Fitting a nanobody to a PilZ domain-containing protein

This site on a PilZ domain-containing protein from Gammaproteobacteria mixes aliphatic and aromatic side chains with amides, hydroxyls and charges, spread mostly over strands and loops. A binder has to cover the greasy patches while leaving the polar groups either a partner or access to water. All structures and outcomes here are model predictions, plausible but untested by experiment.

Target sequence: MKFCLALPKAERKLLTPSGTAFALTVDSNTFGYFQTGAPIQWQFTLRVTPQHYVELPDPPRVRQVKEQPDEHWLTIERVENFDGELLKQLITWSYQQAQTL

Starting nanobody: EVQLVESGGGLVQAGGSLRLSCVASGIPISRLAVAWYRQPPGNERDWVATIPLDIVFYADSVKGRFTVSRDNAKNTLYLQMNSLEPEDTATYYCWDILRDIWGQGTLVTVSS

Structure prediction before any mutation:
Amino acid sequence: MKFCLALPKAERKLLTPSGTAFALTVDSNTFGYFQTGAPIQWQFTLRVTPQHYVELPDPPRVRQVKEQPDEHWLTIERVENFDGELLKQLITWSYQQAQTL
Amino acid sequence: EVQLVESGGGLVQAGGSLRLSCVASGIPISRLAVAWYRQPPGNERDWVATIPLDIVFYADSVKGRFTVSRDNAKNTLYLQMNSLEPEDTATYYCWDILRDIWGQGTLVTVSS
């Protein structure tokens, strides 16, 4: 989370009153979603390149969001266990896409 | 500019069903994070549900009875309300969380 909020003009918007889910935005466009699962764990969903959408899935830990397949969203189930340097690269790309509308 | 318009409200008997619509203009609905809120007569707005992408979050009071869905071709979100109770009587609003834009609301009255 701290990396995401350090990006220029990045904001956190609550999706639930209890704070169990929130969106990360730039210029009112979403580049990521955090949510808690049951049991308590942090899932992070972000847009990726079409190549990463095909290559990175590793169920159950990294899965495709299939309801909007042309948008290329992936969910990382326990984001704290994910490769931190790769994650920063993925977040940066998703953020840049959100800036272009 | 982004606009949200709710419709589908009306009078329904307890135990009945009603489907509300939230039509978006100015942006594809696939780009929205939307919440449904309701305001019972004389009370504050209460959270009902939020759909940020594919997973929907529901308030405990409506779980199992209310379902949110979306139709990207019509740029519309739906709130399907089943097993309605008099306590569900309220003006229902959709809210663009990211831009802080509210619709005008649609009144639902549930009679006993």

Numbering runs sequentially along each chain, without an antibody scheme. Every edit is made to the nanobody, and each variant is compared with the parent sequence, the best design up to that point.

The first variant, T50->Y, F57->I and L98->F, ranks far lower and is dropped. In the parent sequence, T50 lies against target L15 and hydrogen-bonds to its backbone, binder F57 covers target T16, A21 and Q35, and binder L98 meets target K13 and S28. The variant cannot be placed reliably, so its new contacts are unknown.

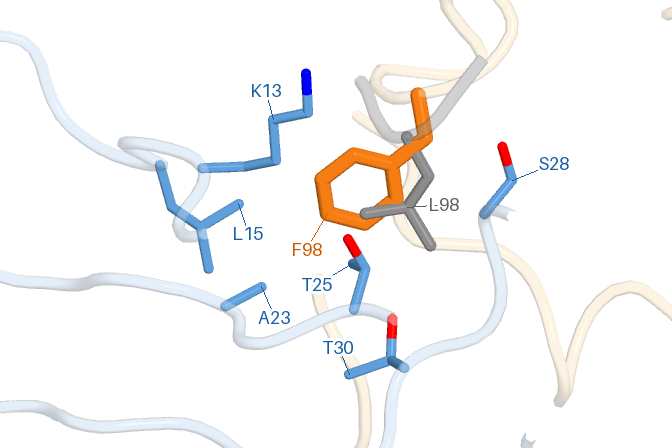
L98->F near target K13 and S28, with the old side chain gray, the new one orange and target residues blue. In every panel, a dashed line is a polar contact in that particular model; only those that persist from model to model count as bonds in the text.

With L53->Q and L98->Y, the nanobody is expected to be a much weaker binder. No dependable pose emerges. Binder L53 normally rests on target Y33, V65 and W73, a hydrophobic patch that may suit an amide poorly, though either edit could be responsible.

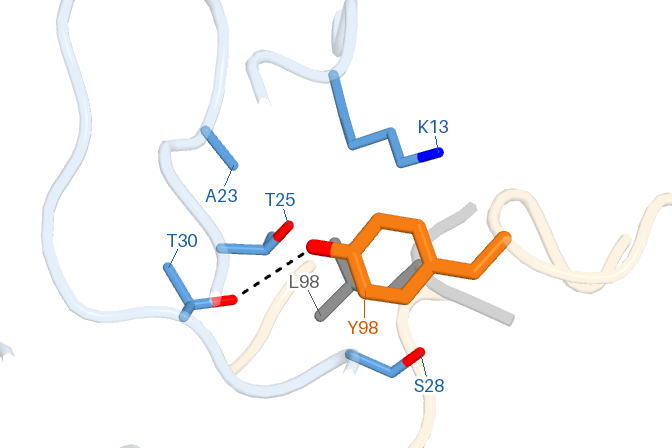
L98->Y beside target K13, T25 and S28.

P52->L with L98->P is predicted to stabilize the complex. Binder L52 keeps proline's contacts with target L15 and Y33 but loses a backbone hydrogen bond to the latter, while binder P98 exchanges target K13 for T25. Elsewhere, binder R31 gains a salt bridge to target E71, and binder S30 and D54 reach target Q68 and Y33 respectively, suggesting that the loops settle differently. Both edits enter the parent sequence.

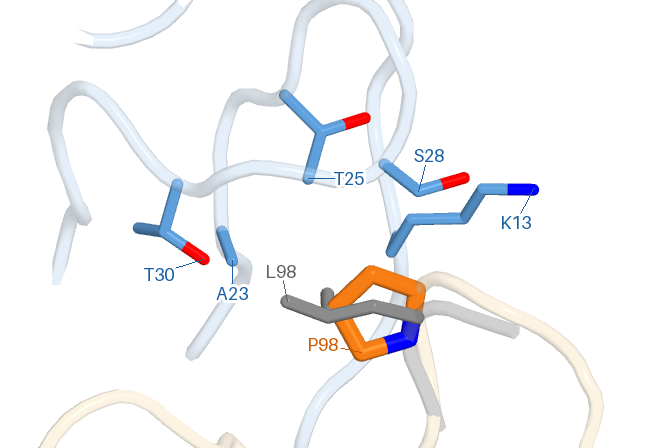
L98->P among target K13, T25 and S28.

The variant S30->F, I55->T and D100->N ranks higher, and all three edits are kept. Binder F30 spans target Q68 and E71, where serine met only the former. Binder T55 trades packing on target Y33 and Q35 for a hydrogen bond to that tyrosine. Either could explain the gain, whereas binder position 100 has no lasting contact before or after.

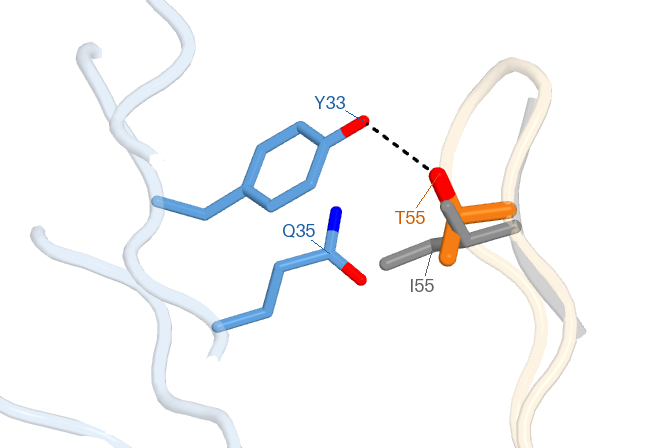
I55->T next to target Y33 and Q35.

Combining A33->I, V34->I and F57->L leaves the rank about level, so the parent sequence stays. Binder I33 packs against target L15 and T30, but binder L57 holds only target T16, and binder I34 makes no steady contact. Binder T50 also loses packing and T55 its hydrogen bond, so gains and losses may cancel.

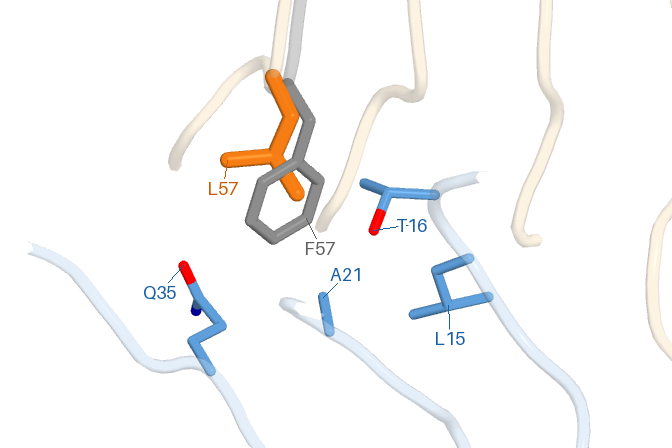
F57->L with target T16, A21 and Q35.

L53->Y and I97->N are predicted to destabilize the complex. Binder Y53 adds hydrogen bonds to target E71 and W73, and binder N97 bonds to the backbone of target L14. However, the isoleucine's contact with target L15 disappears, as does binder T55's hydrogen bond. The new polar bonds may not repay the cost of shedding water.

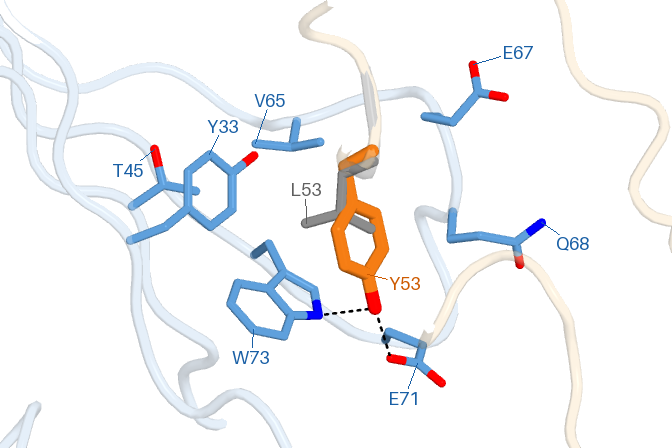
L53->Y among target Y33, V65, E71 and W73.

F30->S, F57->L and P98->L give what is expected to be a weaker binder. Serine gives up target E71, and binder L57 leaves target A21 and Q35. Binder L98 reaches target K13, but neighboring binder R99 loses its packing on target S28 and its bond to target N29.

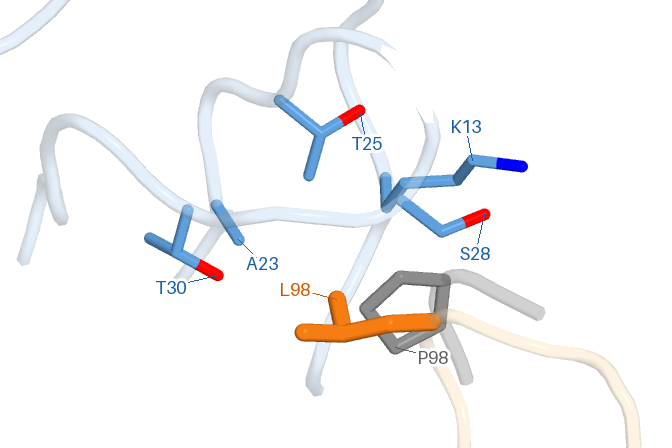
P98->L near target K13, T25 and S28.

The variant T50->K, L53->R and D54->V ranks far lower. Its position on the target is uncertain. Long cations replace side chains that sat against target L15, Y33 and W73, and valine cannot keep aspartate's salt bridge to target R63, so each edit is a plausible liability.

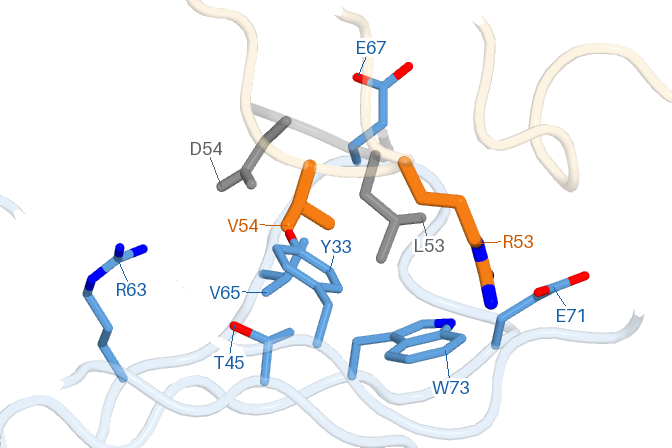
D54->V and L53->R overlaid on the parent's pose, near target Y33, R63, V65 and W73.

R31->Y together with R99->Y is predicted to destabilize the complex. Binder Y31 loses the salt bridge to target E71 and only grazes target Q68. Binder Y99 still bonds to target N29, but no longer to the backbone of target S28. The pose shifts, and binder L53 leaves target Y33 and W73.

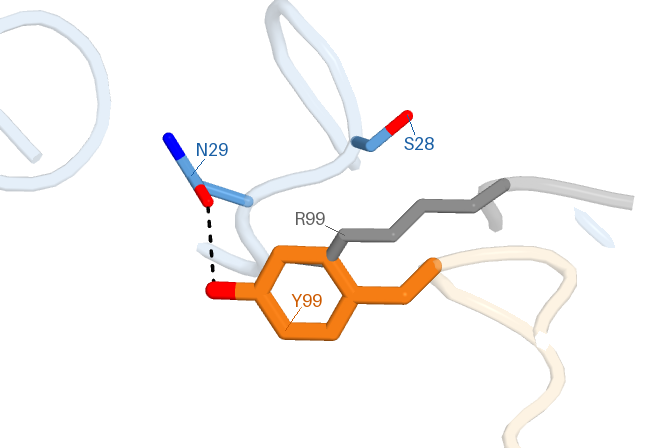
R99->Y beside target S28 and N29.

With R31->K and L52->F, predicted binding is essentially unchanged, and neither edit is kept. Binder F52 extends from target Y33 onto L15, A21 and Q35, but lysine, despite its charge, only brushes target E71. Binder T55 and R99 also lose hydrogen bonds, perhaps offsetting the broader packing.

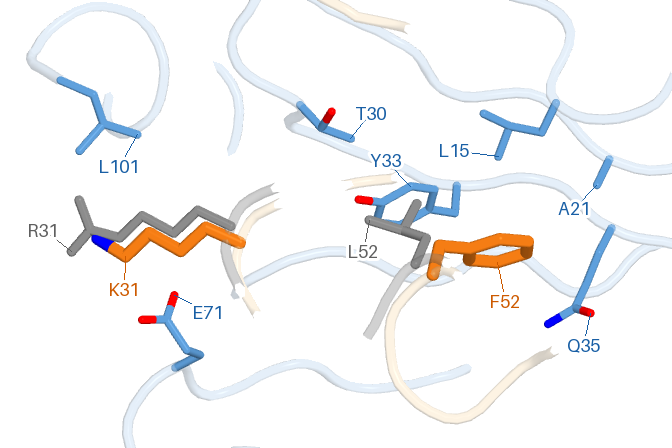
L52->F and R31->K with target L15, Y33, Q35 and E71.

F30->K, T55->F and P98->L are expected to make a much weaker binder. Lysine keeps target Q68 but misses E71, and phenylalanine meets target Q35 instead of bonding to target Y33. Leucine again coincides with loss of the bond from binder R99 to target N29, hinting that proline helps position this loop.

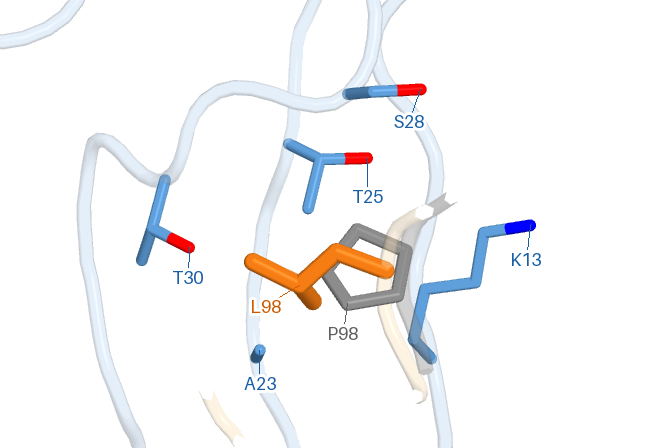
P98->L alongside target K13, T25 and S28.

T50->I, T55->Y and R99->T are predicted to destabilize the complex severely. All three original side chains belong to residues that hydrogen-bond to the target, at L15, Y33, S28 and N29. Without a trustworthy pose, the fate of those bonds is unclear.

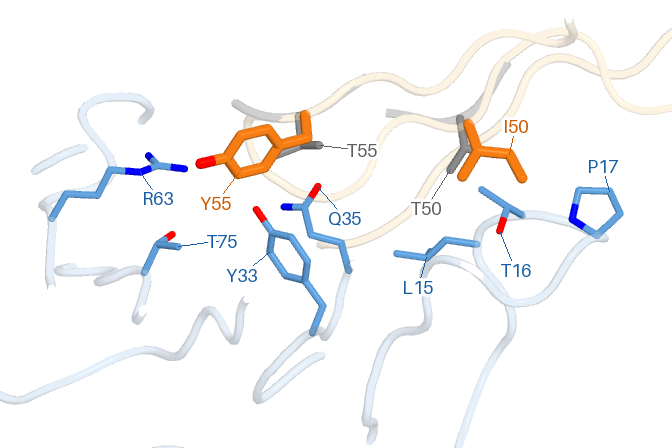
T55->Y and T50->I overlaid on the parent's pose, near target L15, Y33 and Q35.

The pair F30->D and F57->Y ranks lower. Binder Y57 gains a hydrogen bond to target Q35, but aspartate loses contact with target E71, possibly through charge repulsion. Binder L53 also slips off target Y33 and W73.

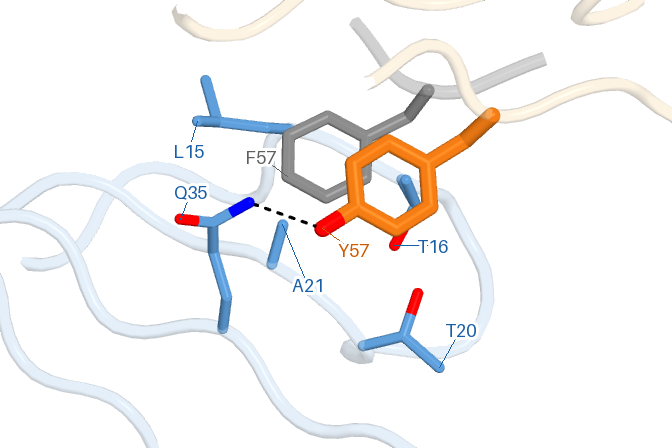
F57->Y near target T16, A21 and Q35.

For R31->K, T50->F and L53->D, the expectation is a far weaker binder. No reliable pose is available, but extra bulk beside target L15 and a carboxylate facing target Y33 and W73 are both plausible causes.

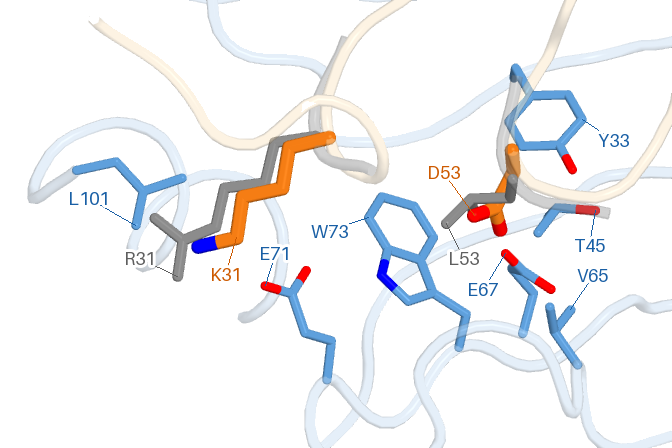
L53->D and R31->K overlaid on the parent's pose, near target Y33, E71 and W73.

The variant T50->R and L53->F ranks far lower. It too cannot be placed with confidence. Phenylalanine preserves hydrophobic character, which casts suspicion on arginine, although the ring could also fit poorly.

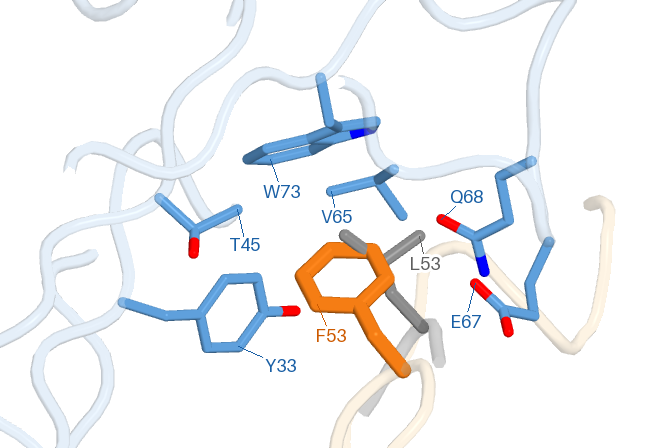
L53->F among target Y33, V65 and W73.

F30->M with L53->E is predicted to destabilize the complex greatly. Glutamate abandons target Y33 and W73 and scarcely reaches target V65, consistent with the cost of burying a charge. Methionine retains target Q68 but not E71, and binder D54, T55 and F57 lose contacts too.

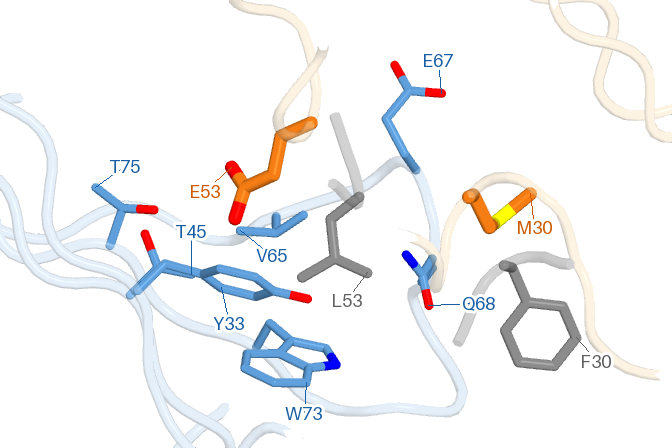
L53->E and F30->M with target Y33, V65, Q68 and W73.

With L52->Y and F57->L, the nanobody is expected to be a stronger binder, and both edits are kept. Binder Y52 covers target L15 and Y33 and hydrogen-bonds to target Q35, while binder L57 retreats to target T16. The tyrosine may take over the glutamine that phenylalanine vacates. Binder F30, A33 and L53 gain contacts, although binder T55 loses its hydrogen bond and P98 its contact with target S28.

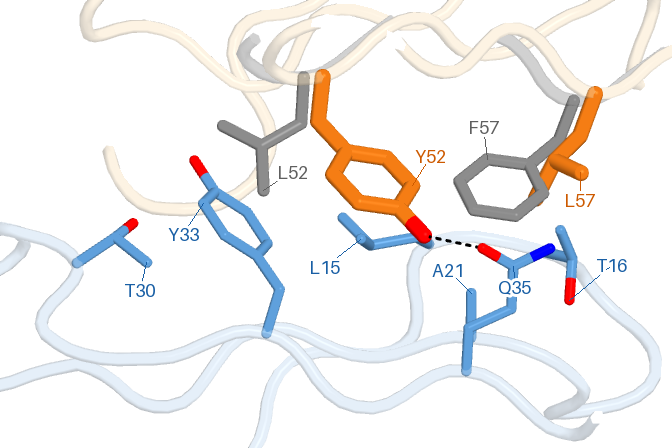
L52->Y and F57->L near target L15, T16, Y33 and Q35.

This variant is the best overall and ranks far higher than the start, with moderate confidence in its predicted interface. It carries S30->F, P52->Y, I55->T, F57->L, L98->P and D100->N.

Final nanobody: EVQLVESGGGLVQAGGSLRLSCVASGIPIFRLAVAWYRQPPGNERDWVATIYLDTVLYADSVKGRFTVSRDNAKNTLYLQMNSLEPEDTATYYCWDIPRNIWGQGTLVTVSS

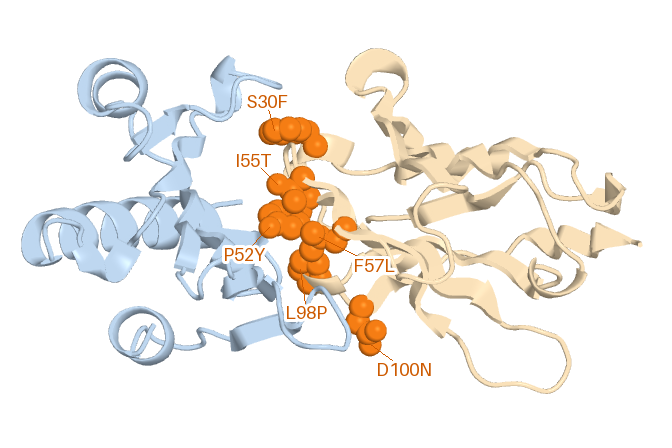
The final complex, with the target pale blue, the binder pale orange and side chains changed from the start as orange spheres.

Because edits always come in groups, preferences at single positions are inferences. In the binder's CDR2, the predictions favor small T50 at the backbone of target L15, a tyrosine at 52 that both packs and bonds to target Q35, and leucine at 53 on target Y33, V65 and W73. Leucine suffices at binder 57 alongside that tyrosine. Around this core, they favor an aromatic at binder 30 and arginine at 31 facing target E71, hydrophobic binder I97 on target L15, and binder P98 and R99 along target T25, S28 and N29. They disfavor larger residues at binder 50, charged or polar ones at 53, and trading hydrophobic cover for hydrogen bonds alone around target L15.